Designing a Minibinder for a Flavobacteriaceae Protein

The target is a regulator of ribonuclease activity B domain-containing protein from Flavobacteriaceae. Its binding site is mostly helical, a hydrophobic surface bordered by charged and polar side chains.

The target sequence, possibly a single domain of the protein, is: MDNELQEHLERNEQMWKIWEERGVNSETELTVNFHFYAAKKDRMQLLVDELKAEEMVFRVKETRTLLFFKGWQIETDITQKWSLPLLQAKMGWMLVLARQTDVSLEGCGAVMPK

The starting minibinder, 64 residues long, is: MSLKELIKALKEAMAEDPEMAARFKRFRKPLEELFSEEEIYLILKNLLDDAKMKREEKRREEER

In silico complex, binder last:
């Protein structure tokens, strides 16, 4: 598969089916978190600046790969009522942010309602 | 659906959704510079699918 966006959209579709099986529908308020990874601090900071400009909630965690390499995990949370088309539209915008700042879009997930 | 038809439908949807219009305007240049035509099509199609679903939901609420 040569299309990074298509791979994310396919994973999201599979996740959405699981979410529906667990009771999520168009009226469910759900927090979806989007995951990014930056290998360079200046790129992490660029993404953080963009997230601040969008007034998004985010967290940054420094991580170390195997002894020598520093990296940064960036997560942003969006709490709202979701649909699959809305999730896929938001995934597209997250990929735009990632490519503008030269960070990786790792994927997204959700905390299931009780 | 052709890309031209997709853009026409999106312009109609953006007239009813100023937030979507503003976001599209902001990201048009990155889309043109950093994405393939196929990727752009997918992003715009998902945007249209979302807009259609929101319009259908609003219509059902008005019928109650």
């Amino acid at each position: 598969m040569d299309n990074e966006l298509q791979e994310h959209l396919e994973r999201n579709e599979q996740m959405w089916k699981i979410w529906e099986e667990r009771g999520v529908n168009s009226e469910t308020e759900l927090t979806v978190n989007f995951h990014f990874y930056a290998a360079k601090k200046d790129r992490m900071q660029l993404l953080v600046d963009e997230l601040k400009a969008e007034e998004m909630v985010f967290r940054v965690k420094e991580t170390r790969t195997l002894l020598f390499f520093k990296g940064w995990q960036i997560e942003t949370d969006i709490t709202q009522k979701w649909s699959l088309p809305l999730l896929q539209a938001k995934m597209g915008w997250m990929l735009v942010l990632a490519r503008q700042t030269d960070v990786s879009l790792e994927g997204c997930g959700a905390v299931m309602p009780k | 659906m052709s890309l031209k038809e997709l853009i026409k439908a999106l312009k109609e949807a953006m007239a009813e959704d100023p937030e979507m219009a503003a976001r599209f305007k902001r990201f048009r240049k990155p889309l043109e510079e950093l994405f393939s035509e196929e990727e752009i099509y997918l992003i715009l199609k998902n945007l249209l699918d979302d807009a259609k679903m929101k319009r259908e939901e609003k219509r059902r609420e008005e019928e109650r």

Nothing here has been assayed; all structures and effects on binding are computed predictions.

At the start, a binder loop lays F27, L31 and F35 over the patch around target V96. The binder's second helix offers R23 and R26 to target E50 and E54, while its third runs past target L5, Q88 and P85. Each candidate is made from, and compared with, the best design so far, called the incumbent.

The first candidate changes K to M at position 54: a worse binder, by prediction. In the third helix, K54 only grazes target L86. Methionine finds no lasting partner, and binder P30 loses target V96. These small differences leave the cause unclear.

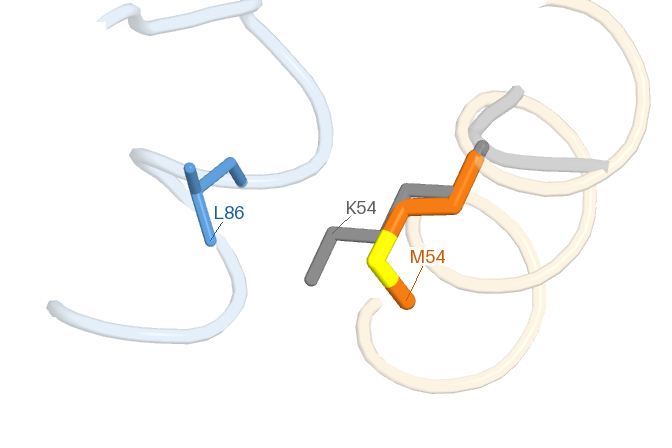
K to M at position 54 near target L86, with the old side chain gray, the new orange and target residues blue. Only one of the repeated predictions is pictured each time, with dashes for its possible hydrogen bonds; the discussion ignores those that don't recur across predictions.

If the binder is given P to V at position 30 and N to D at position 46, it will likely bind far worse. Loop residue P30 rests on target V96 and Q100, and helical N46 on Q88. The edited binder cannot be placed reliably, and neither edit can be singled out.

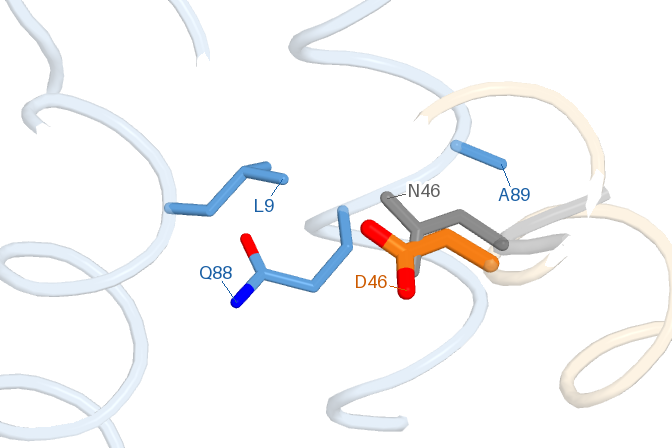
N to D at position 46, overlaid on the earlier pose, with target L9, Q88 and A89.

L to S at position 42 with N to L at position 46 reads as a large predicted loss in affinity. The new leucine reaches target L5 and L9 as well as Q88, but the small serine hardly meets L5, and binder I43 loses it too. Nonpolar bulk at 46 apparently cannot replace that at 42, though either edit could be responsible.

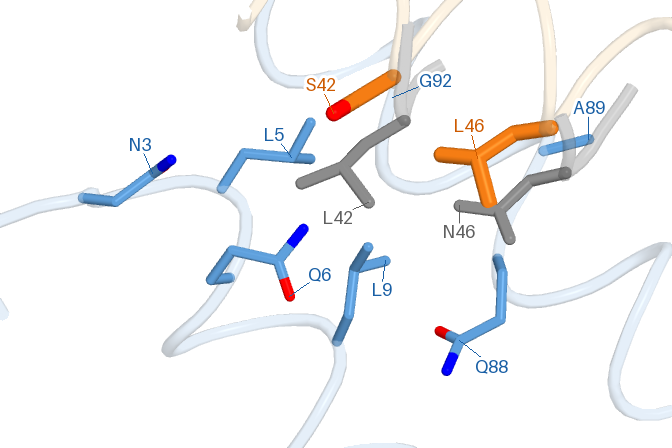
L to S at position 42 and N to L at position 46, with target L5, L9 and Q88.

Predicted affinity after F to L at position 24 is improved. Phenylalanine in the second helix merely brushes target W93, whereas leucine settles against it, perhaps because a smaller side chain fits better beside the broad indole ring. Although binder P30 leaves target V96, this candidate becomes the incumbent.

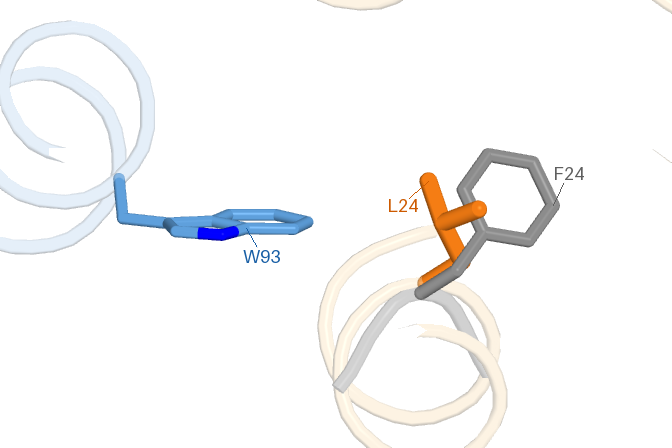
F to L at position 24, with target W93.

Grafting P to A at position 30 and D to E at position 50 onto the incumbent loosens its modelled grip. Position 30 trades target Q100 for a faint touch on V96. In the third helix, the longer acid keeps target L86 but moves from P85 to A89. Neither edit is kept.

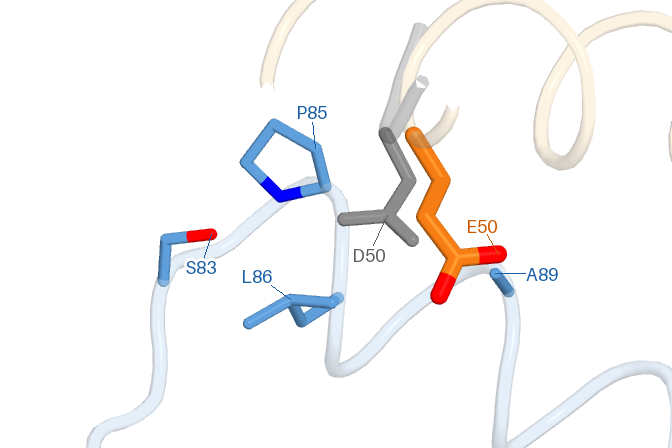
D to E at position 50, with target P85, L86 and A89.

When R to E at position 23 and E to V at position 38 are applied, binding is expected to weaken sharply. R23 forms a salt bridge with target E54 and lies on W93, while E38 only skims N3. No reliable pose emerges. An acid facing E54 may be repelled, but that edit is not isolated.

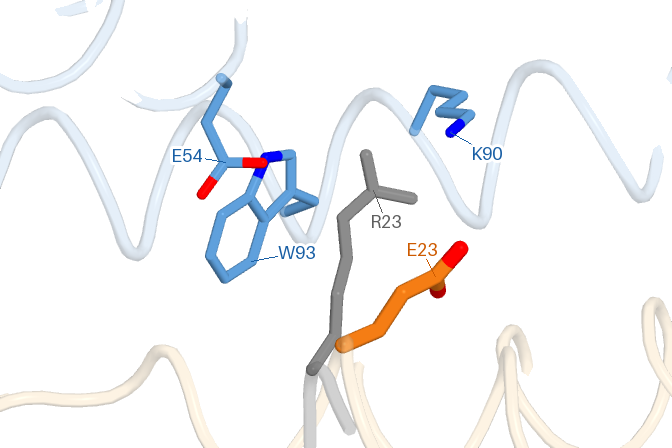
R to E at position 23, with target E54, K90 and W93.

F to R at position 27 gives a much worse predicted binder. The loop phenylalanine lies against target W93, V96, L97 and Q100, and with arginine the complex has no dependable arrangement. Burying a charge in this largely nonpolar patch is probably costly.

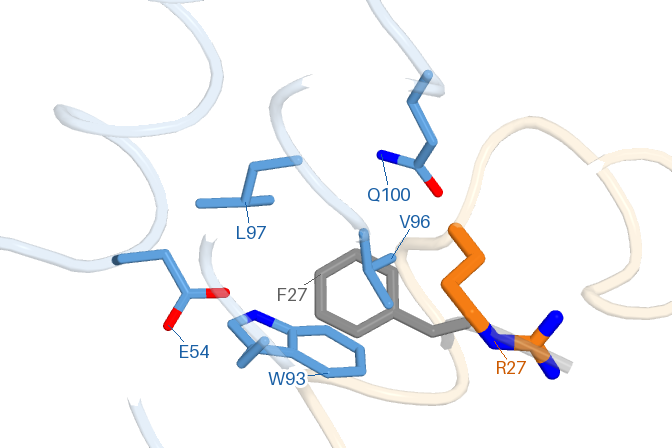
F to R at position 27, with target W93, V96, L97 and Q100.

Given D to E at position 50 alone, the binder is predicted to bind far worse. Again the acid leaves target P85 for A89, and binder M53 picks up L86. Since the charge is unchanged, the extra methylene seems to spoil a close fit at the start of the target helix.

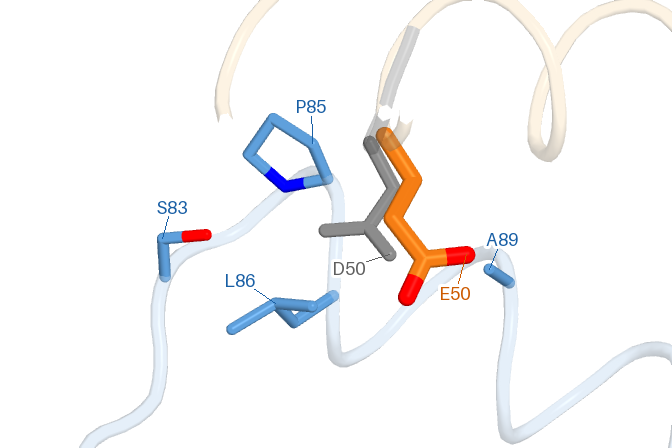
D to E at position 50, with target S83, P85, L86 and A89.

For R to S at position 23, the forecast is a loss in affinity. Serine still touches target W93 and avoids arginine's like-charge encounter with K90, but it gives up the salt bridge to E54, which may outweigh that relief.

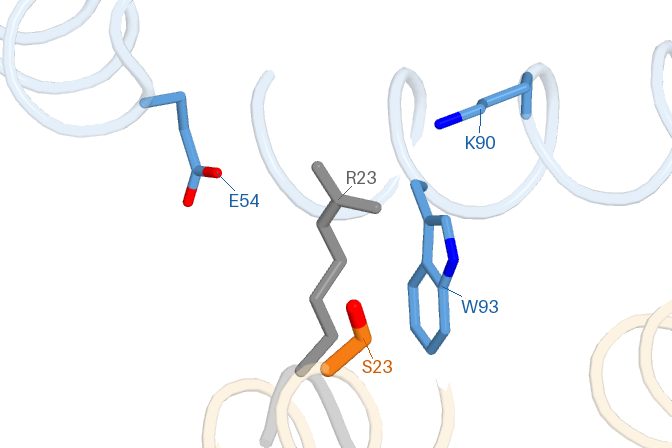
R to S at position 23, with target E54, K90 and W93.

Computed affinity after L to H at position 34 and D to N at position 49 is greatly reduced. Histidine preserves the loop's packing and backbone hydrogen bond with target R99 and adds Q100, while asparagine stays on P85. The contacts do not explain the loss.

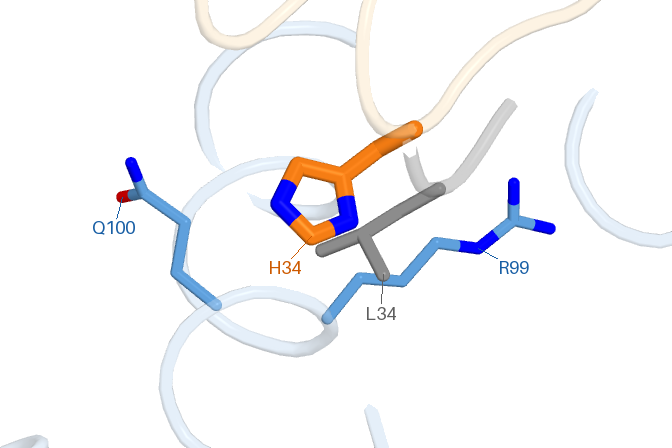
L to H at position 34, with target R99 and Q100.

Adding P to H at position 30 and E to L at position 38 greatly loosens the predicted grip. In the incumbent, P30 meets target Q100 and E38 scarcely reaches N3; the candidate has no trustworthy placement. Proline may help shape the loop, but each replacement so far has come with another edit.

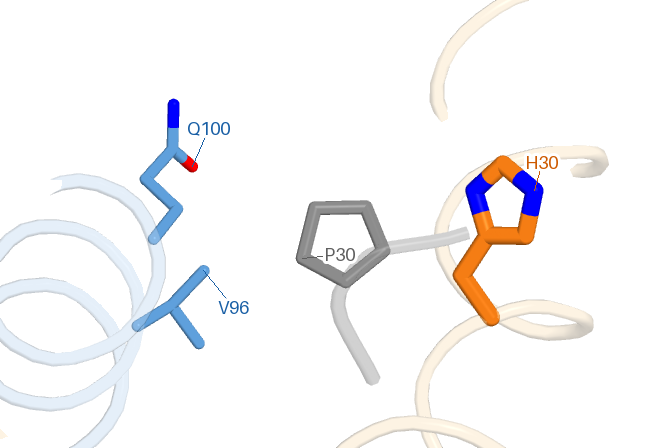
P to H at position 30, overlaid on the earlier pose, with target V96 and Q100.

When R to G at position 23 and F to I at position 35 are applied, binding is expected to strengthen. Glycine nearly abandons target E54 and W93, and isoleucine keeps V96 while releasing L95 and R99. Binder R26 also loses E54, and binder L47 loses W93. In exchange, binder D17 and E19 form salt bridges with target K90, and binder M20 leans against it. Removing arginine may let the second helix approach that lysine, although serine at 23 brings no such gain and neither edit is tested alone. Both join L24 in the incumbent.

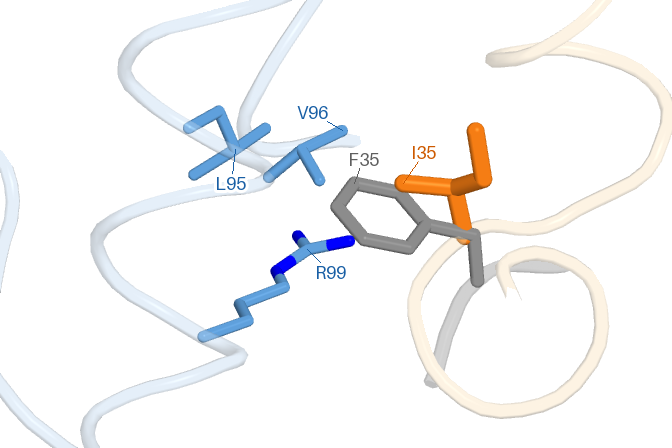
F to I at position 35, with target L95, V96 and R99.

K to P at position 54 makes a far worse binder in the prediction. The lysine has little contact with target L86, yet the candidate yields no convincing complex. Proline lacks a backbone amide hydrogen and probably disturbs the third helix.

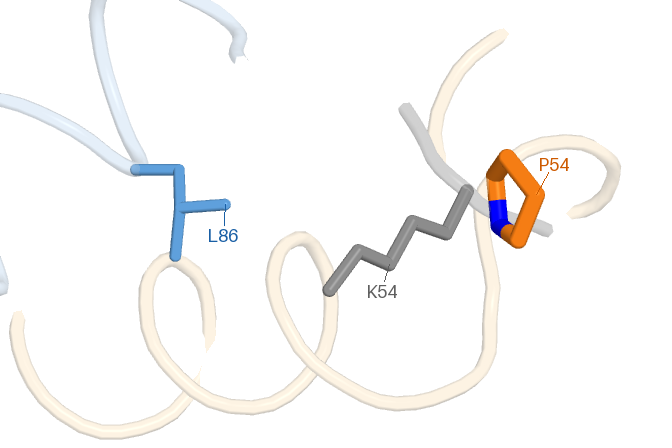
K to P at position 54, overlaid on the earlier pose, with target L86.

If the binder receives E to D at position 19 and M to L at position 53, it is predicted to bind worse. The shorter acid still pairs with target K90, and leucine keeps P85 but loses S83. Binder E57 gains a hydrogen bond to target S26, while binder L31 comes off V96. The lost packing may matter more than the new bond.

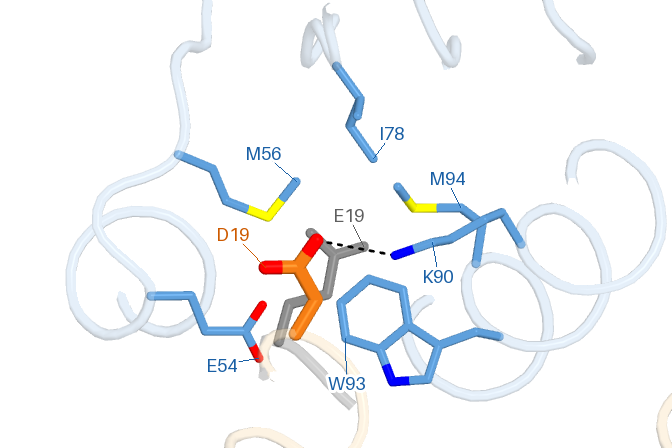
E to D at position 19, with target K90 and W93.

F to M at position 27 with M to I at position 53 reads as a predicted gain in affinity. Methionine retains target W93 and V96 but not L97 or Q100, isoleucine retains P85 but not S83, and binder K29 loses Q100. Both replacements remain hydrophobic, suiting their partners, but the contacts do not account for the gain. Both are carried forward.

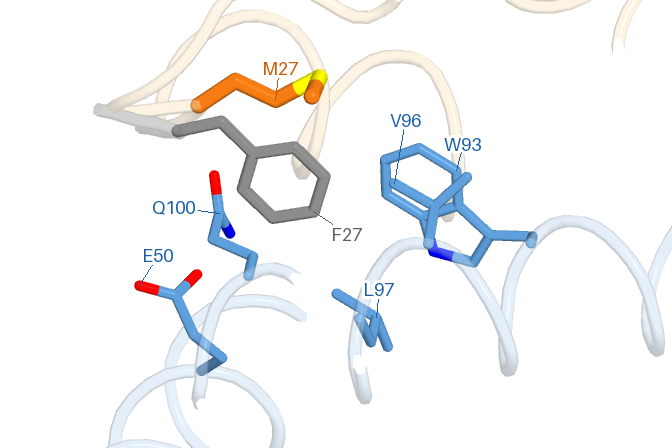
F to M at position 27, with target W93, V96, L97 and Q100.

Modelled affinity after I to F at position 35 and D to E at position 50 is greatly reduced. Phenylalanine recovers target L95 and R99, while glutamate exchanges P85 and a hydrogen bond with S83 for A89. The binder shifts, regaining a salt bridge to target E54 but losing those to K90. Glutamate is the likelier cause, given its earlier effect alone.

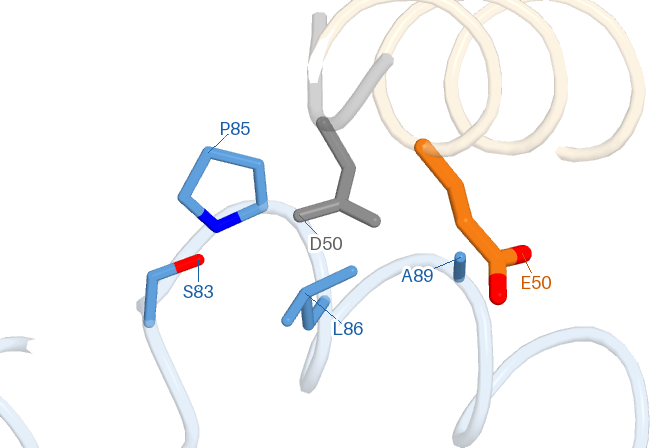
D to E at position 50, with target S83, P85, L86 and A89.

The best design therefore carries G23, L24, M27, I35 and I53, and is predicted to bind far better than the start.

Its sequence is: MSLKELIKALKEAMAEDPEMAAGLKRMRKPLEELISEEEIYLILKNLLDDAKIKREEKRREEER

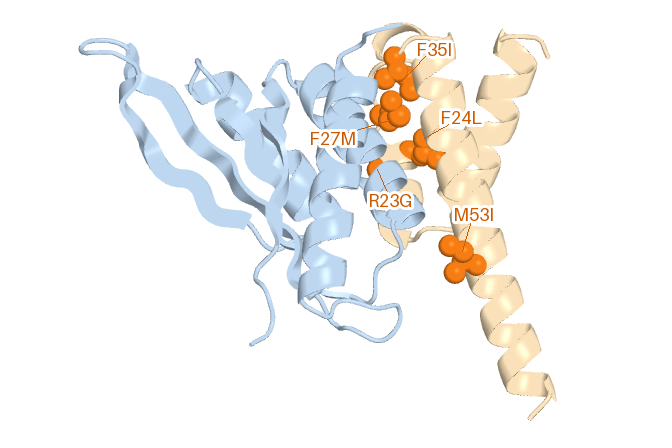
The final complex, with the target pale blue, the binder pale orange and side chains that differ from the start as orange spheres.

The predictions favor hydrophobic cover for target W93 and V96, supplied by binder M14, M20, M27, L31 and I35, with no need for aromatic rings. They also prefer leucine to phenylalanine at 24, although its contact does not persist in the final complex. Binder L34 lies on target R99, binder L42 and I43 cover target L5, and binder N46, the short acid D50 and nonpolar I53 fit around target P85. Complementary charges line the edges: binder D17 and E19 for target K90, binder R26 for target E50, and binder E39 for target R99.

The predictions disfavor arginine at 27, glutamate at 50, serine at 23, and methionine or proline at 54. On the weaker evidence of paired edits, they also discourage replacing P30, placing an acid at 23, or making positions 34 and 42 polar.